# Mutating a minibinder against a nucleotidyltransferase domain-containing protein

The target, a nucleotidyltransferase domain-containing protein from Pseudomonadota (possibly one domain of it): MPVPEGPADEFGLSARTLERLRTVLSRYPQVRRALIYGSRALGTHRPGSDIDLTLDAPTLSFSDFLRLEQEIDDLLLPYQMDLSRLADIEDGPLRDHIDRAGRLLWAPSEAPSC

The starting minibinder, 73 residues long: QDDRAYRFYQRIRYLLLSREDRRRLRSTILERLQENPDADPRLVIVEVLREFLPGIDVVEVDGNRFVVRVRKR

Folding the sequences together gives this model.
Amino acid sequence: MPVPEGPADEFGLSARTLERLRTVLSRYPQVRRALIYGSRALGTHRPGSDIDLTLDAPTLSFSDFLRLEQEIDDLLLPYQMDLSRLADIEDGPLRDHIDRAGRLLWAPSEAPSC
Amino acid sequence: QDDRAYRFYQRIRYLLLSREDRRRLRSTILERLQENPDADPRLVIVEVLREFLPGIDVVEVDGNRFVVRVRKR
Repeated sequence: MPVPEGPADEFGLSARTLERLRTVLSRYPQVRRALIYGSRALGTHRPGSDIDLTLDAPTLSFSDFLRLEQEIDDLLLPYQMDLSRLADIEDGPLRDHIDRAGRLLWAPSEAPSC
Repeated sequence: QDDRAYRFYQRIRYLLLSREDRRRLRSTILERLQENPDADPRLVIVEVLREFLPGIDVVEVDGNRFVVRVRKR
């Protein structure tokens, strides 16, 4: 039996919430990094703030992105998700924010061809 | 690859659809893209959105831009 959900681990999210997100992400080898941004990355979030997440995944097809997004939606997290592919975010203030303030939520621990 | 289609999809889905409708939307889009891999994903998304949200009118502007209007007759 896992321990009860304790205090927030990272980004104002519980360890269980992070584990569930990371498990979905781990099923998609095309994802090189998952970056959280916005209020949770800045530490200015409220308890119900959105989870703003973008995927550094240049080889992730639109079809696979839809499958990944659906799996996250199916987790039924009590947060609104804002999921995107980094490559789909045009240059501008949002891209600048992600470049400066984006924080790593997940990356695979493998080394391809090392 | 299909980055323009995704930007349009991202602008619409969370503002206008429930969780159940988002699941159906994604499934329908996936089915159509699998049936016709050469289709423009933006056009597939627009077609499916019109089915899910009757009253949406999408007008193509300059071949690469789409405008979404509600309740056009």

The site is a target helix with neighboring strands and loops. The helix runs from a hydrophobic end, at target Phe62 and Leu66, to an acidic stretch, at target Glu69, Asp73 and Asp74. The starting binder meets the former with aromatic and aliphatic side chains and the latter with arginines.

All structures and binding effects here are computed, and only experiments could confirm them. Each round tests mutations on the baseline, the best design so far. Residues belong to the binder unless marked as the target's.

## Round 1: Asp2→Glu + Gln10→Val + Ile29→Val

Are these mutations predicted to make the binder less effective? Yes, less effective, so the starting design remains the baseline.

Gln10 rests against target Ser84, whereas Val10 finds no steady partner. Val29 still reaches target Leu66, and position 2 has no lasting contact either way. Tyr9 also loses its hydrogen bond to target Glu69. These losses may explain the decline, but no single mutation can be blamed.

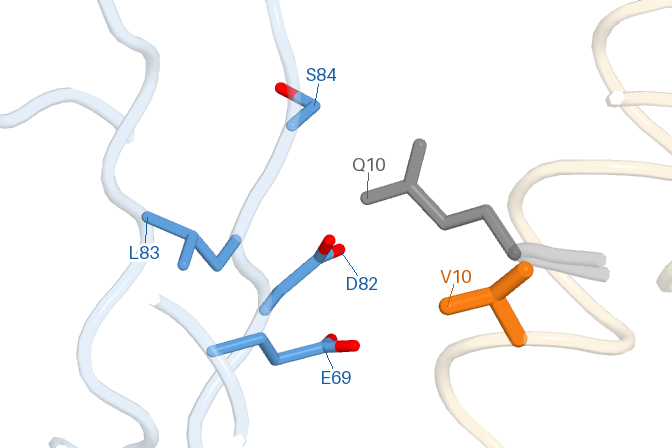
Gln10→Val, with the old side chain in gray, the new one in orange, and target Glu69, Asp82, Leu83 and Ser84 in blue. Here and below, any dashes link polar atoms that lie close in one sampled model; the text follows the consensus of the predictions, so the two can differ.

## Round 2: Tyr6→Glu + Arg26→Val + Ile45→Leu

Up, down or flat: where does predicted binding go after these mutations? Far down, and the baseline stays.

The variant cannot be placed reliably, so only the old contacts offer clues. Arg26 forms salt bridges with target Glu69 and Asp73, which valine cannot do. Tyr6 and Ile45 lie against target Phe62, and Tyr6 also meets target Asp88, which could repel a glutamate.

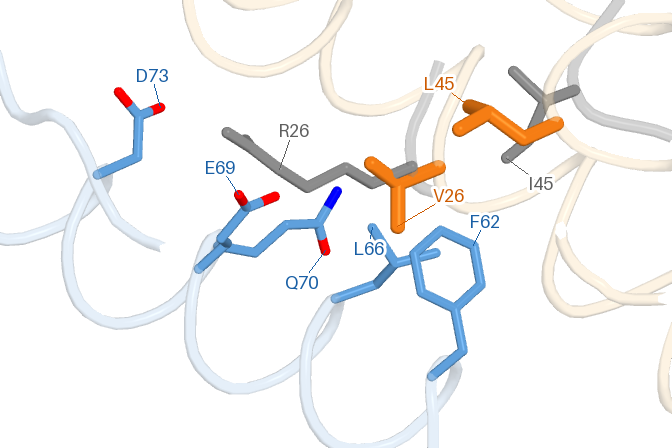
Arg26→Val and Ile45→Leu beside target Phe62, Leu66, Glu69, Gln70 and Asp73.

## Round 3: Tyr6→Met + Gln10→Val + Arg42→Val

How does modelled binding shift, if at all, with this variant? It shifts upward, and all three mutations enter the baseline.

Met6 keeps the tyrosine's contacts with target Phe62 and Asp88 and adds target Phe65 and Arg85. Val10 and Tyr9 now also touch target Phe65, while position 42 stays off the interface. Fuller coverage of this aromatic patch plausibly outweighs the lost hydrogen bond from Tyr14 to target Glu69. Val10 has no partner in round 1, so its role seems to depend on its neighbors.

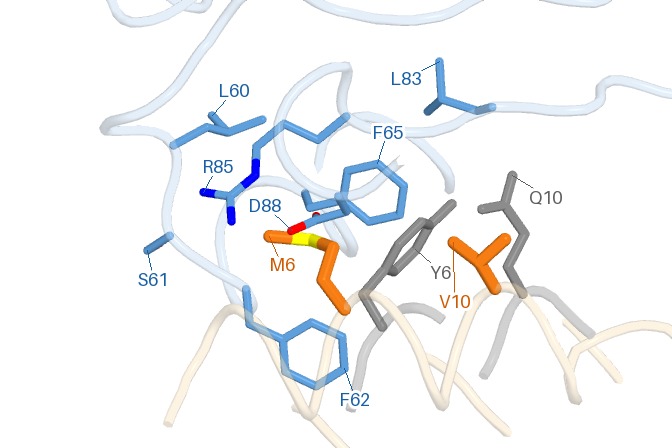
Tyr6→Met and Gln10→Val near target Phe62, Phe65, Arg85 and Asp88.

## Round 4: Ala5→Glu + Arg13→Phe + Leu33→Tyr

What is the call on these mutations: keep, cut or indifferent? Cut; predicted binding worsens sharply.

No dependable complex emerges. In the baseline, Arg13 pairs with target Glu69 and Asp82 and hydrogen-bonds to the backbone of target Leu83, none of which phenylalanine can reproduce. Ala5 and Leu33 both touch target Phe62, where added charge or bulk may also fit poorly.

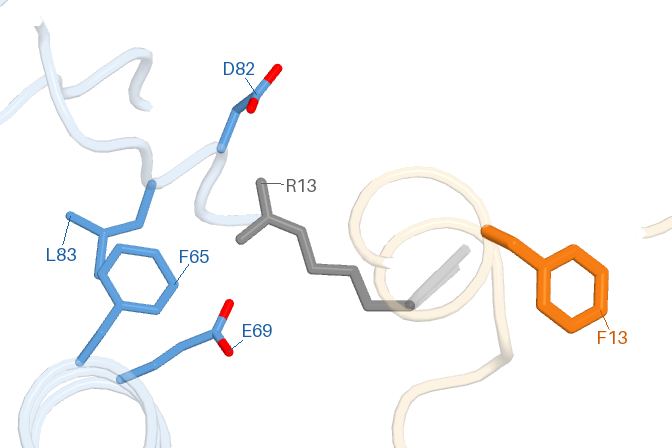
Arg13→Phe laid onto the earlier pose, with target Phe65, Glu69, Asp82 and Leu83.

## Round 5: Arg4→Ala + Tyr14→Arg + Leu15→Ala

Do these mutations weaken predicted binding? No; the variant is about equally effective, and the baseline is unchanged.

Tyr14 touches target Gln80 and hydrogen-bonds to the backbone of target Met81. Arg14 exchanges these for a salt bridge to target Asp82, apparently a fair trade here. Arg4 and Leu15 have no steady target contacts to lose.

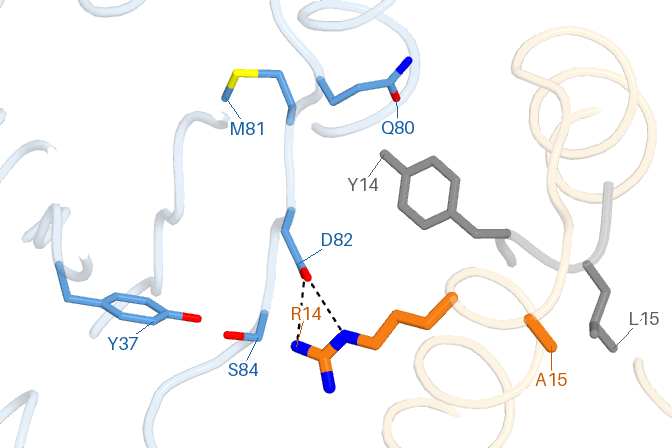
Tyr14→Arg and Leu15→Ala near target Gln80, Met81 and Asp82.

## Round 6: Met6→Ala + Arg26→Tyr + Leu30→Trp

Is computed binding up, down or flat after these mutations? Steeply down, so none is kept.

The binder's placement becomes uncertain. Alanine is probably too short to cover target Phe62 and Phe65 as Met6 does, and tyrosine lacks the charge behind Arg26's salt bridges. Tryptophan may crowd the spot where Leu30 meets target Ser63, Leu66 and Arg67.

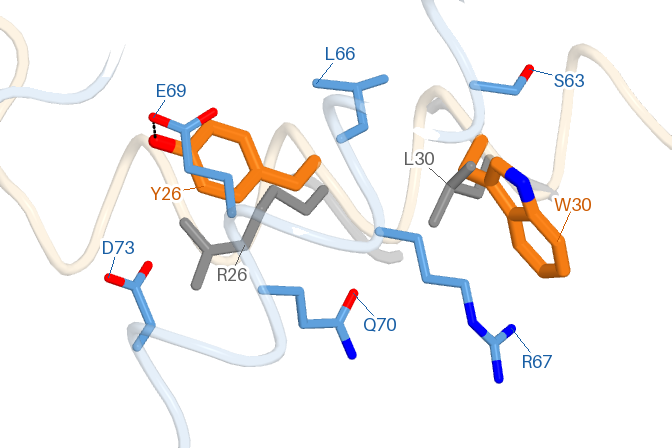
Arg26→Tyr and Leu30→Trp along target Ser63, Leu66, Arg67, Glu69 and Asp73.

## Round 7: Arg7→His + Val10→Tyr + Arg13→Gln

Which way, if any, does predicted binding move with this variant? Downward, and the baseline holds.

Gln13 retains none of the arginine's links to target Glu69, Asp82 and Leu83, suggesting that polarity alone is insufficient there. His7 only grazes target Asp88, whose backbone Arg7 hydrogen-bonds to. Position 10 moves from target Phe65 to Ser84, giving up a hydrophobic partner.

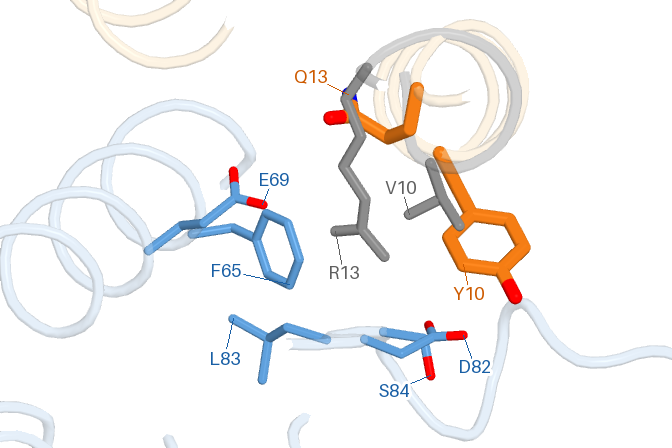
Arg13→Gln and Val10→Tyr with target Phe65, Glu69, Asp82, Leu83 and Ser84.

## Round 8: Ala5→Met + Arg13→Asn + Arg26→Thr

Keep, cut or indifferent for this set? Cut; binding is expected to be far worse.

The variant has no convincing bound arrangement. Both arginines that pair with target Glu69 become short, neutral residues, probably leaving that acid without a countercharge. The effect of a larger residue at position 5, beside target Phe62, cannot be separated out.

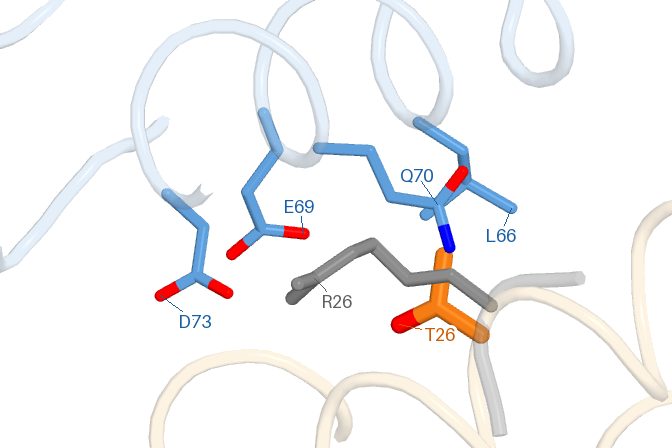
Arg26→Thr facing target Leu66, Glu69, Gln70 and Asp73.

## Round 9: Asp2→Glu + Met6→His + Ile45→Thr

Is the binder expected to be less effective with these mutations? No, more effective, and this variant becomes the baseline.

His6 keeps the methionine's packing against target Phe62, Phe65, Arg85 and Asp88, and adds hydrogen bonds to target Arg85 and the backbone of target Leu60. A flat ring with polar nitrogens seems well suited to this mixed surface. Glu2 preserves the hold that Asp2 has on target Phe62 in the outgoing baseline and also reaches target Ser61. Thr45 only brushes target Phe62, so the gain probably comes from the first helix, though no mutation is tested alone.

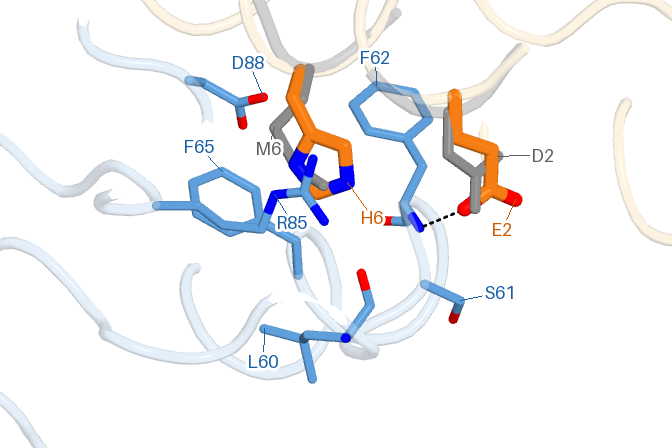
Met6→His and Asp2→Glu among target Leu60, Ser61, Phe62, Phe65 and Arg85.

## Round 10: Asp3→Gly + His6→Met + Arg24→Ala

Up, down or flat: what is the binding prediction here? Far down, leaving the baseline in place.

The binder shifts on the target. Gly3 lacks Asp3's salt bridge to target Arg85, Met6 has no steady contact, and Glu2 lets go of target Ser61 and Phe62. Position 24 touches nothing consistently either way. Glycine tends to loosen helices, which may compound the loss of the histidine's hydrogen bonds.

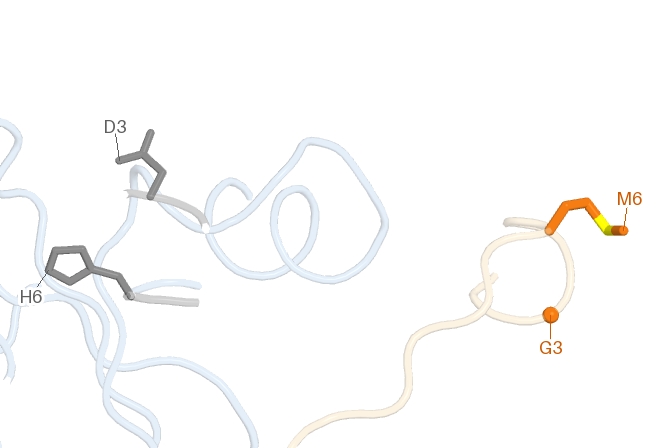
His6→Met and Asp3→Gly, with the old binder laid onto the new pose and no target residue near enough to draw.

## Round 11: His6→Met + Tyr14→Arg + Ile29→Val

How does computed binding respond, if at all, to these mutations? It drops a long way, and they are discarded.

Met6 still lies against target Phe62, Phe65 and Arg85, but without the histidine's hydrogen bonds. Arg14 gives up target Gln80 and Met81 and this time gains no salt bridge. Val29 keeps target Leu66, so the visible losses point toward positions 6 and 14.

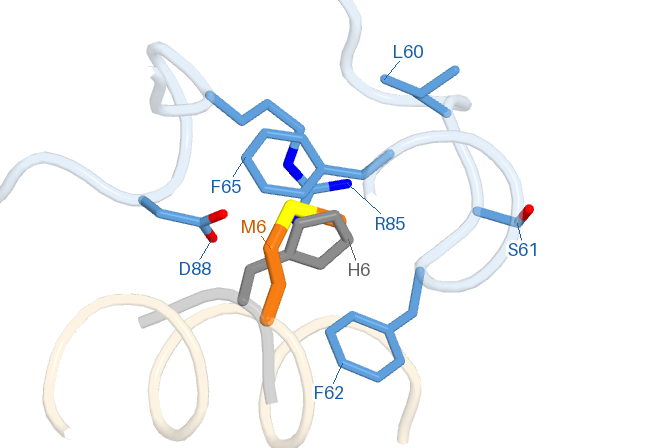
His6→Met beside target Leu60, Phe62, Phe65, Arg85 and Asp88.

## Round 12: His6→Met + Tyr14→Arg + Val68→Ile

Is this combination one to keep, one to cut, or neither? One to cut; modelled binding is much worse.

The hydrogen bonds at positions 6 and 14 disappear again, and Arg19 loses its salt bridge to target Asp73, although Arg22 gains one. Position 68 sits in a strand with no steady target contact, so the contacts do not explain any part it plays.

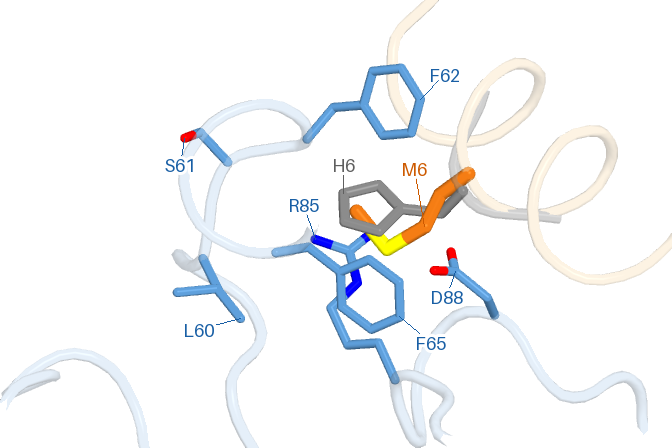
His6→Met with target Leu60, Ser61, Phe62, Phe65 and Arg85.

## Round 13: Glu2→Ala + Tyr9→Trp + Leu30→His

Do these mutations leave the binder less effective in the prediction? Yes, far less, and the baseline stands.

No trustworthy pose is found. Tyr9 spans target Phe62, Phe65 and Leu66 while hydrogen-bonding to target Glu69, a fit that bulkier tryptophan may not match. Ala2 shortens the side chain beside target Ser61, and His30 could bring an unwelcome polar ring to target Leu66.

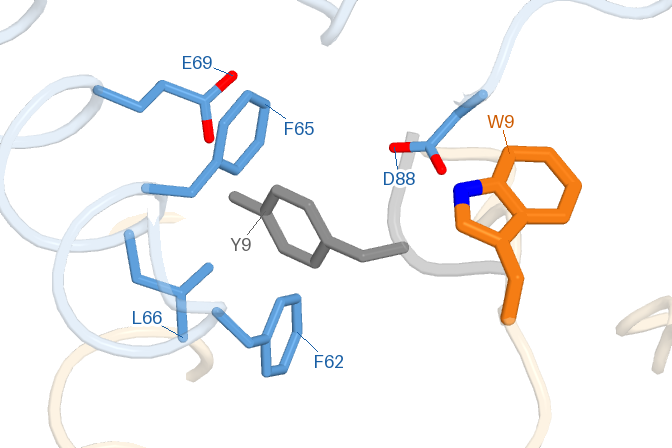
Tyr9→Trp laid onto the earlier pose, with target Phe62, Phe65, Leu66 and Glu69.

## Round 14: His6→Met + Tyr14→Arg + Glu35→Arg

Does predicted binding go up, go down or stay flat? It goes down, so nothing carries forward.

Arg14 pairs with target Asp82, as it does in the neutral round 5, and position 35 is off the interface. Met6 keeps the histidine's packing partners but loses the hydrogen bonds to target Leu60 and Arg85. That makes position 6 the likeliest source of the decline.

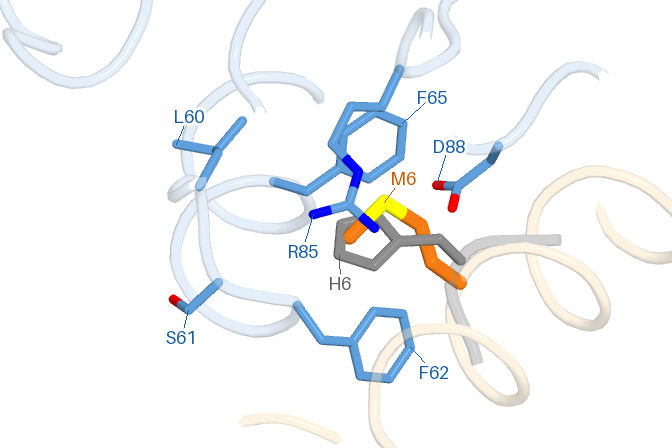
His6→Met amid target Leu60, Phe62, Phe65, Arg85 and Asp88.

## Round 15: His6→Phe + Tyr14→Arg + Ile56→Val

What shift in binding, if any, is expected for this variant? A downward one, and the baseline is retained.

Phe6 contacts target Ser61, Phe62, Phe65, Arg85 and Asp88, yet cannot supply the histidine's hydrogen bonds. Arg14 again pairs with target Asp82, and position 56 has no steady partner. A ring alone appears insufficient at position 6, though Arg19's lost salt bridge to target Asp73 may also matter.

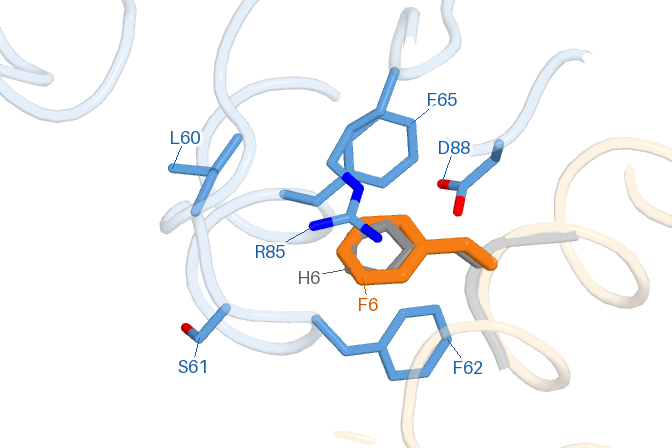
His6→Phe near target Leu60, Ser61, Phe62, Phe65, Arg85 and Asp88.

## Round 16: His6→Gln + Arg13→Leu + Ile29→Tyr

What is the verdict here: keep, cut or indifferent? Cut; computed binding falls sharply.

The binder adopts a different pose, in which neither Gln6 nor Leu13 holds the target. Tyr29 touches target Ser63 as well as Leu66, evidently too little compensation. Glutamine can hydrogen-bond but lacks the histidine's ring, and leucine cannot pair with target Glu69 or Asp82. Either loss, or the added bulk at position 29, could drive the rearrangement.

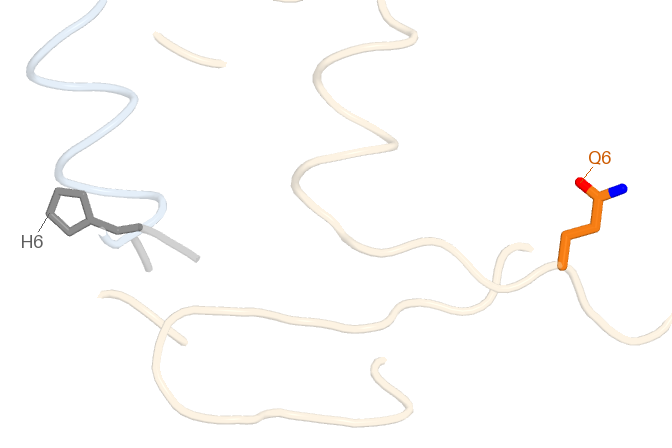
His6→Gln, with the old binder laid onto the new pose and no target residue close enough to show.

## Round 17: Arg19→Lys + Arg23→Tyr + Arg26→Gln

Do these mutations reduce modelled binding? Yes, greatly, so the baseline stays.

The complex cannot be modelled with confidence. In the baseline, Arg19 pairs with target Asp73, Arg23 with target Asp74, and Arg26 with target Glu69 and Asp73. Only position 19 remains positive, which probably leaves the second helix poorly matched to the acidic stretch.

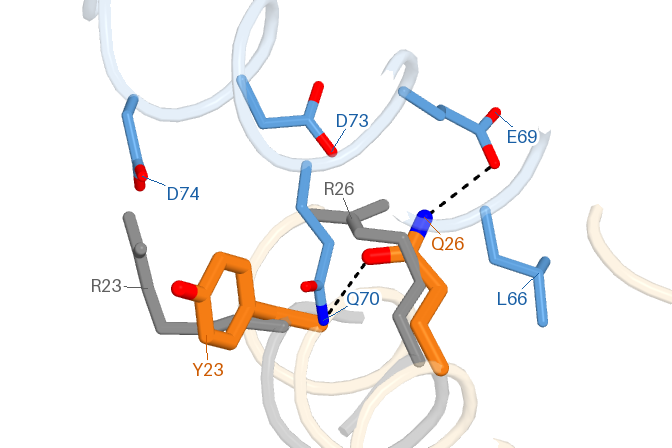
Arg26→Gln and Arg23→Tyr opposite target Glu69, Gln70, Asp73 and Asp74.

## Round 18: Ala5→Tyr + Arg7→Leu + Tyr14→Gln

Up, down or flat for expected binding? Far down, and the mutations are dropped.

The pose shifts. Ala5 sits against target Phe62, whereas Tyr5 merely skims target Glu90. Leu7 loses target Asp88, Gln14 loses target Gln80 and Met81, and Glu2 detaches from target Ser61 and Phe62. One possibility is that tyrosine is too large for position 5 and displaces the first helix.

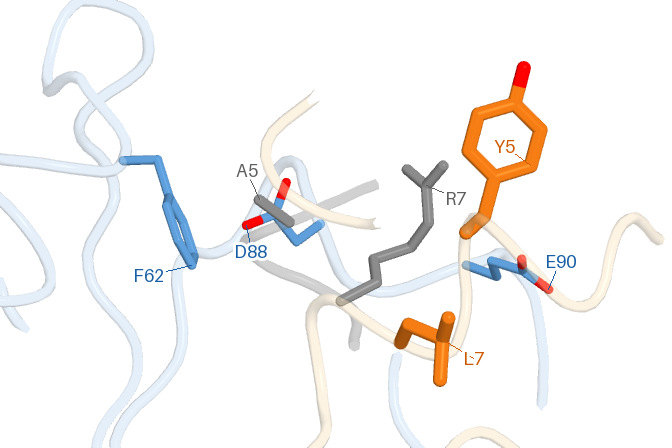
Arg7→Leu and Ala5→Tyr with target Phe62, Asp88 and Glu90.

## Round 19: Tyr14→Leu + Arg19→Lys + Gln34→Met

How does predicted binding change, if at all, with this variant? It falls steeply, and the baseline is kept.

Arg19 forms a salt bridge with target Asp73 and hydrogen-bonds to the backbones of target Asp73 and Leu77. Lys19 turns to target Tyr79 and Gln80 instead, suggesting that arginine's broad hydrogen-bonding group matters beyond its charge. Leu14 also loses the tyrosine's contacts, while position 34 only grazes target Arg67 in either form.

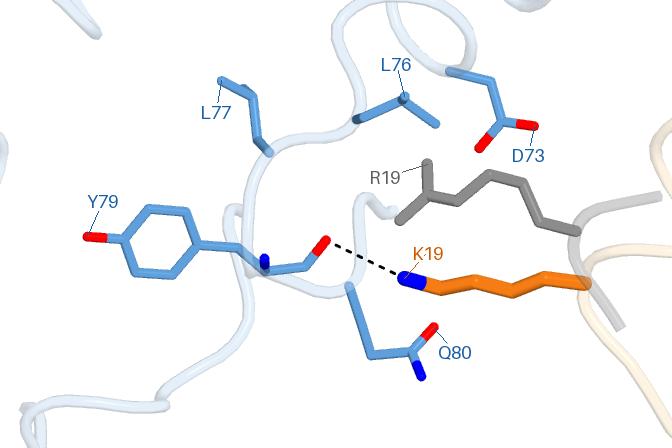
Arg19→Lys near target Asp73, Leu76, Leu77, Tyr79 and Gln80.

## The resulting design

The best design overall comes from round 9: QEDRAHRFYVRIRYLLLSREDRRRLRSTILERLQENPDADPVLVTVEVLREFLPGIDVVEVDGNRFVVRVRKR

Relative to the start, it carries Asp2→Glu + Tyr6→His + Gln10→Val + Arg42→Val + Ile45→Thr. It is predicted to bind far better, with a confidently modelled interface.

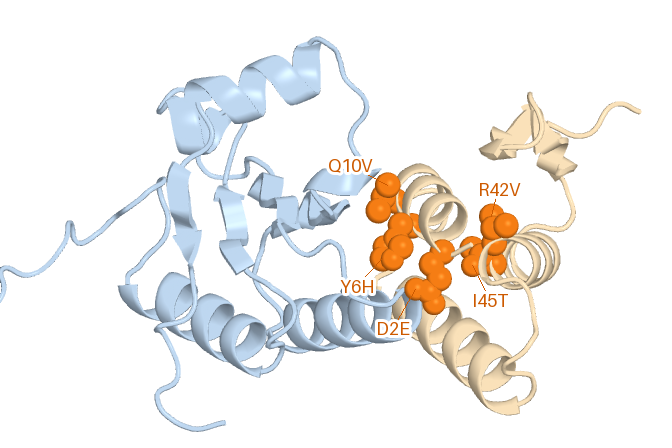
The final complex, with the target in pale blue, the binder in pale orange and side chains that differ from the start as orange spheres.

## What this target wants from a binder

Around target Phe62, Phe65 and Leu66, the predictions favor close packing from a small Ala5, an aromatic Tyr9 and the aliphatic Val10, Ile29, Leu30 and Leu33. At the edge of this patch they favor histidine at position 6, which combines packing with hydrogen bonds to target Leu60 and Arg85. Nearby, Glu2 rests on target Ser61 and Phe62, and Asp3 pairs with target Arg85.

Across target Glu69, Asp73, Asp74 and Asp82, they favor arginines at positions 13, 19, 23 and 26. Tyr14 adds a hydrogen bond to the target backbone, though arginine is tolerated there in one combination.

The predictions argue against neutral residues at positions 13 and 26, against replacing His6, and against glycine at position 3 or extra bulk at positions 5, 9 and 30. Because mutations always arrive together, the recurring patterns at positions 6, 13 and 26 are the best supported.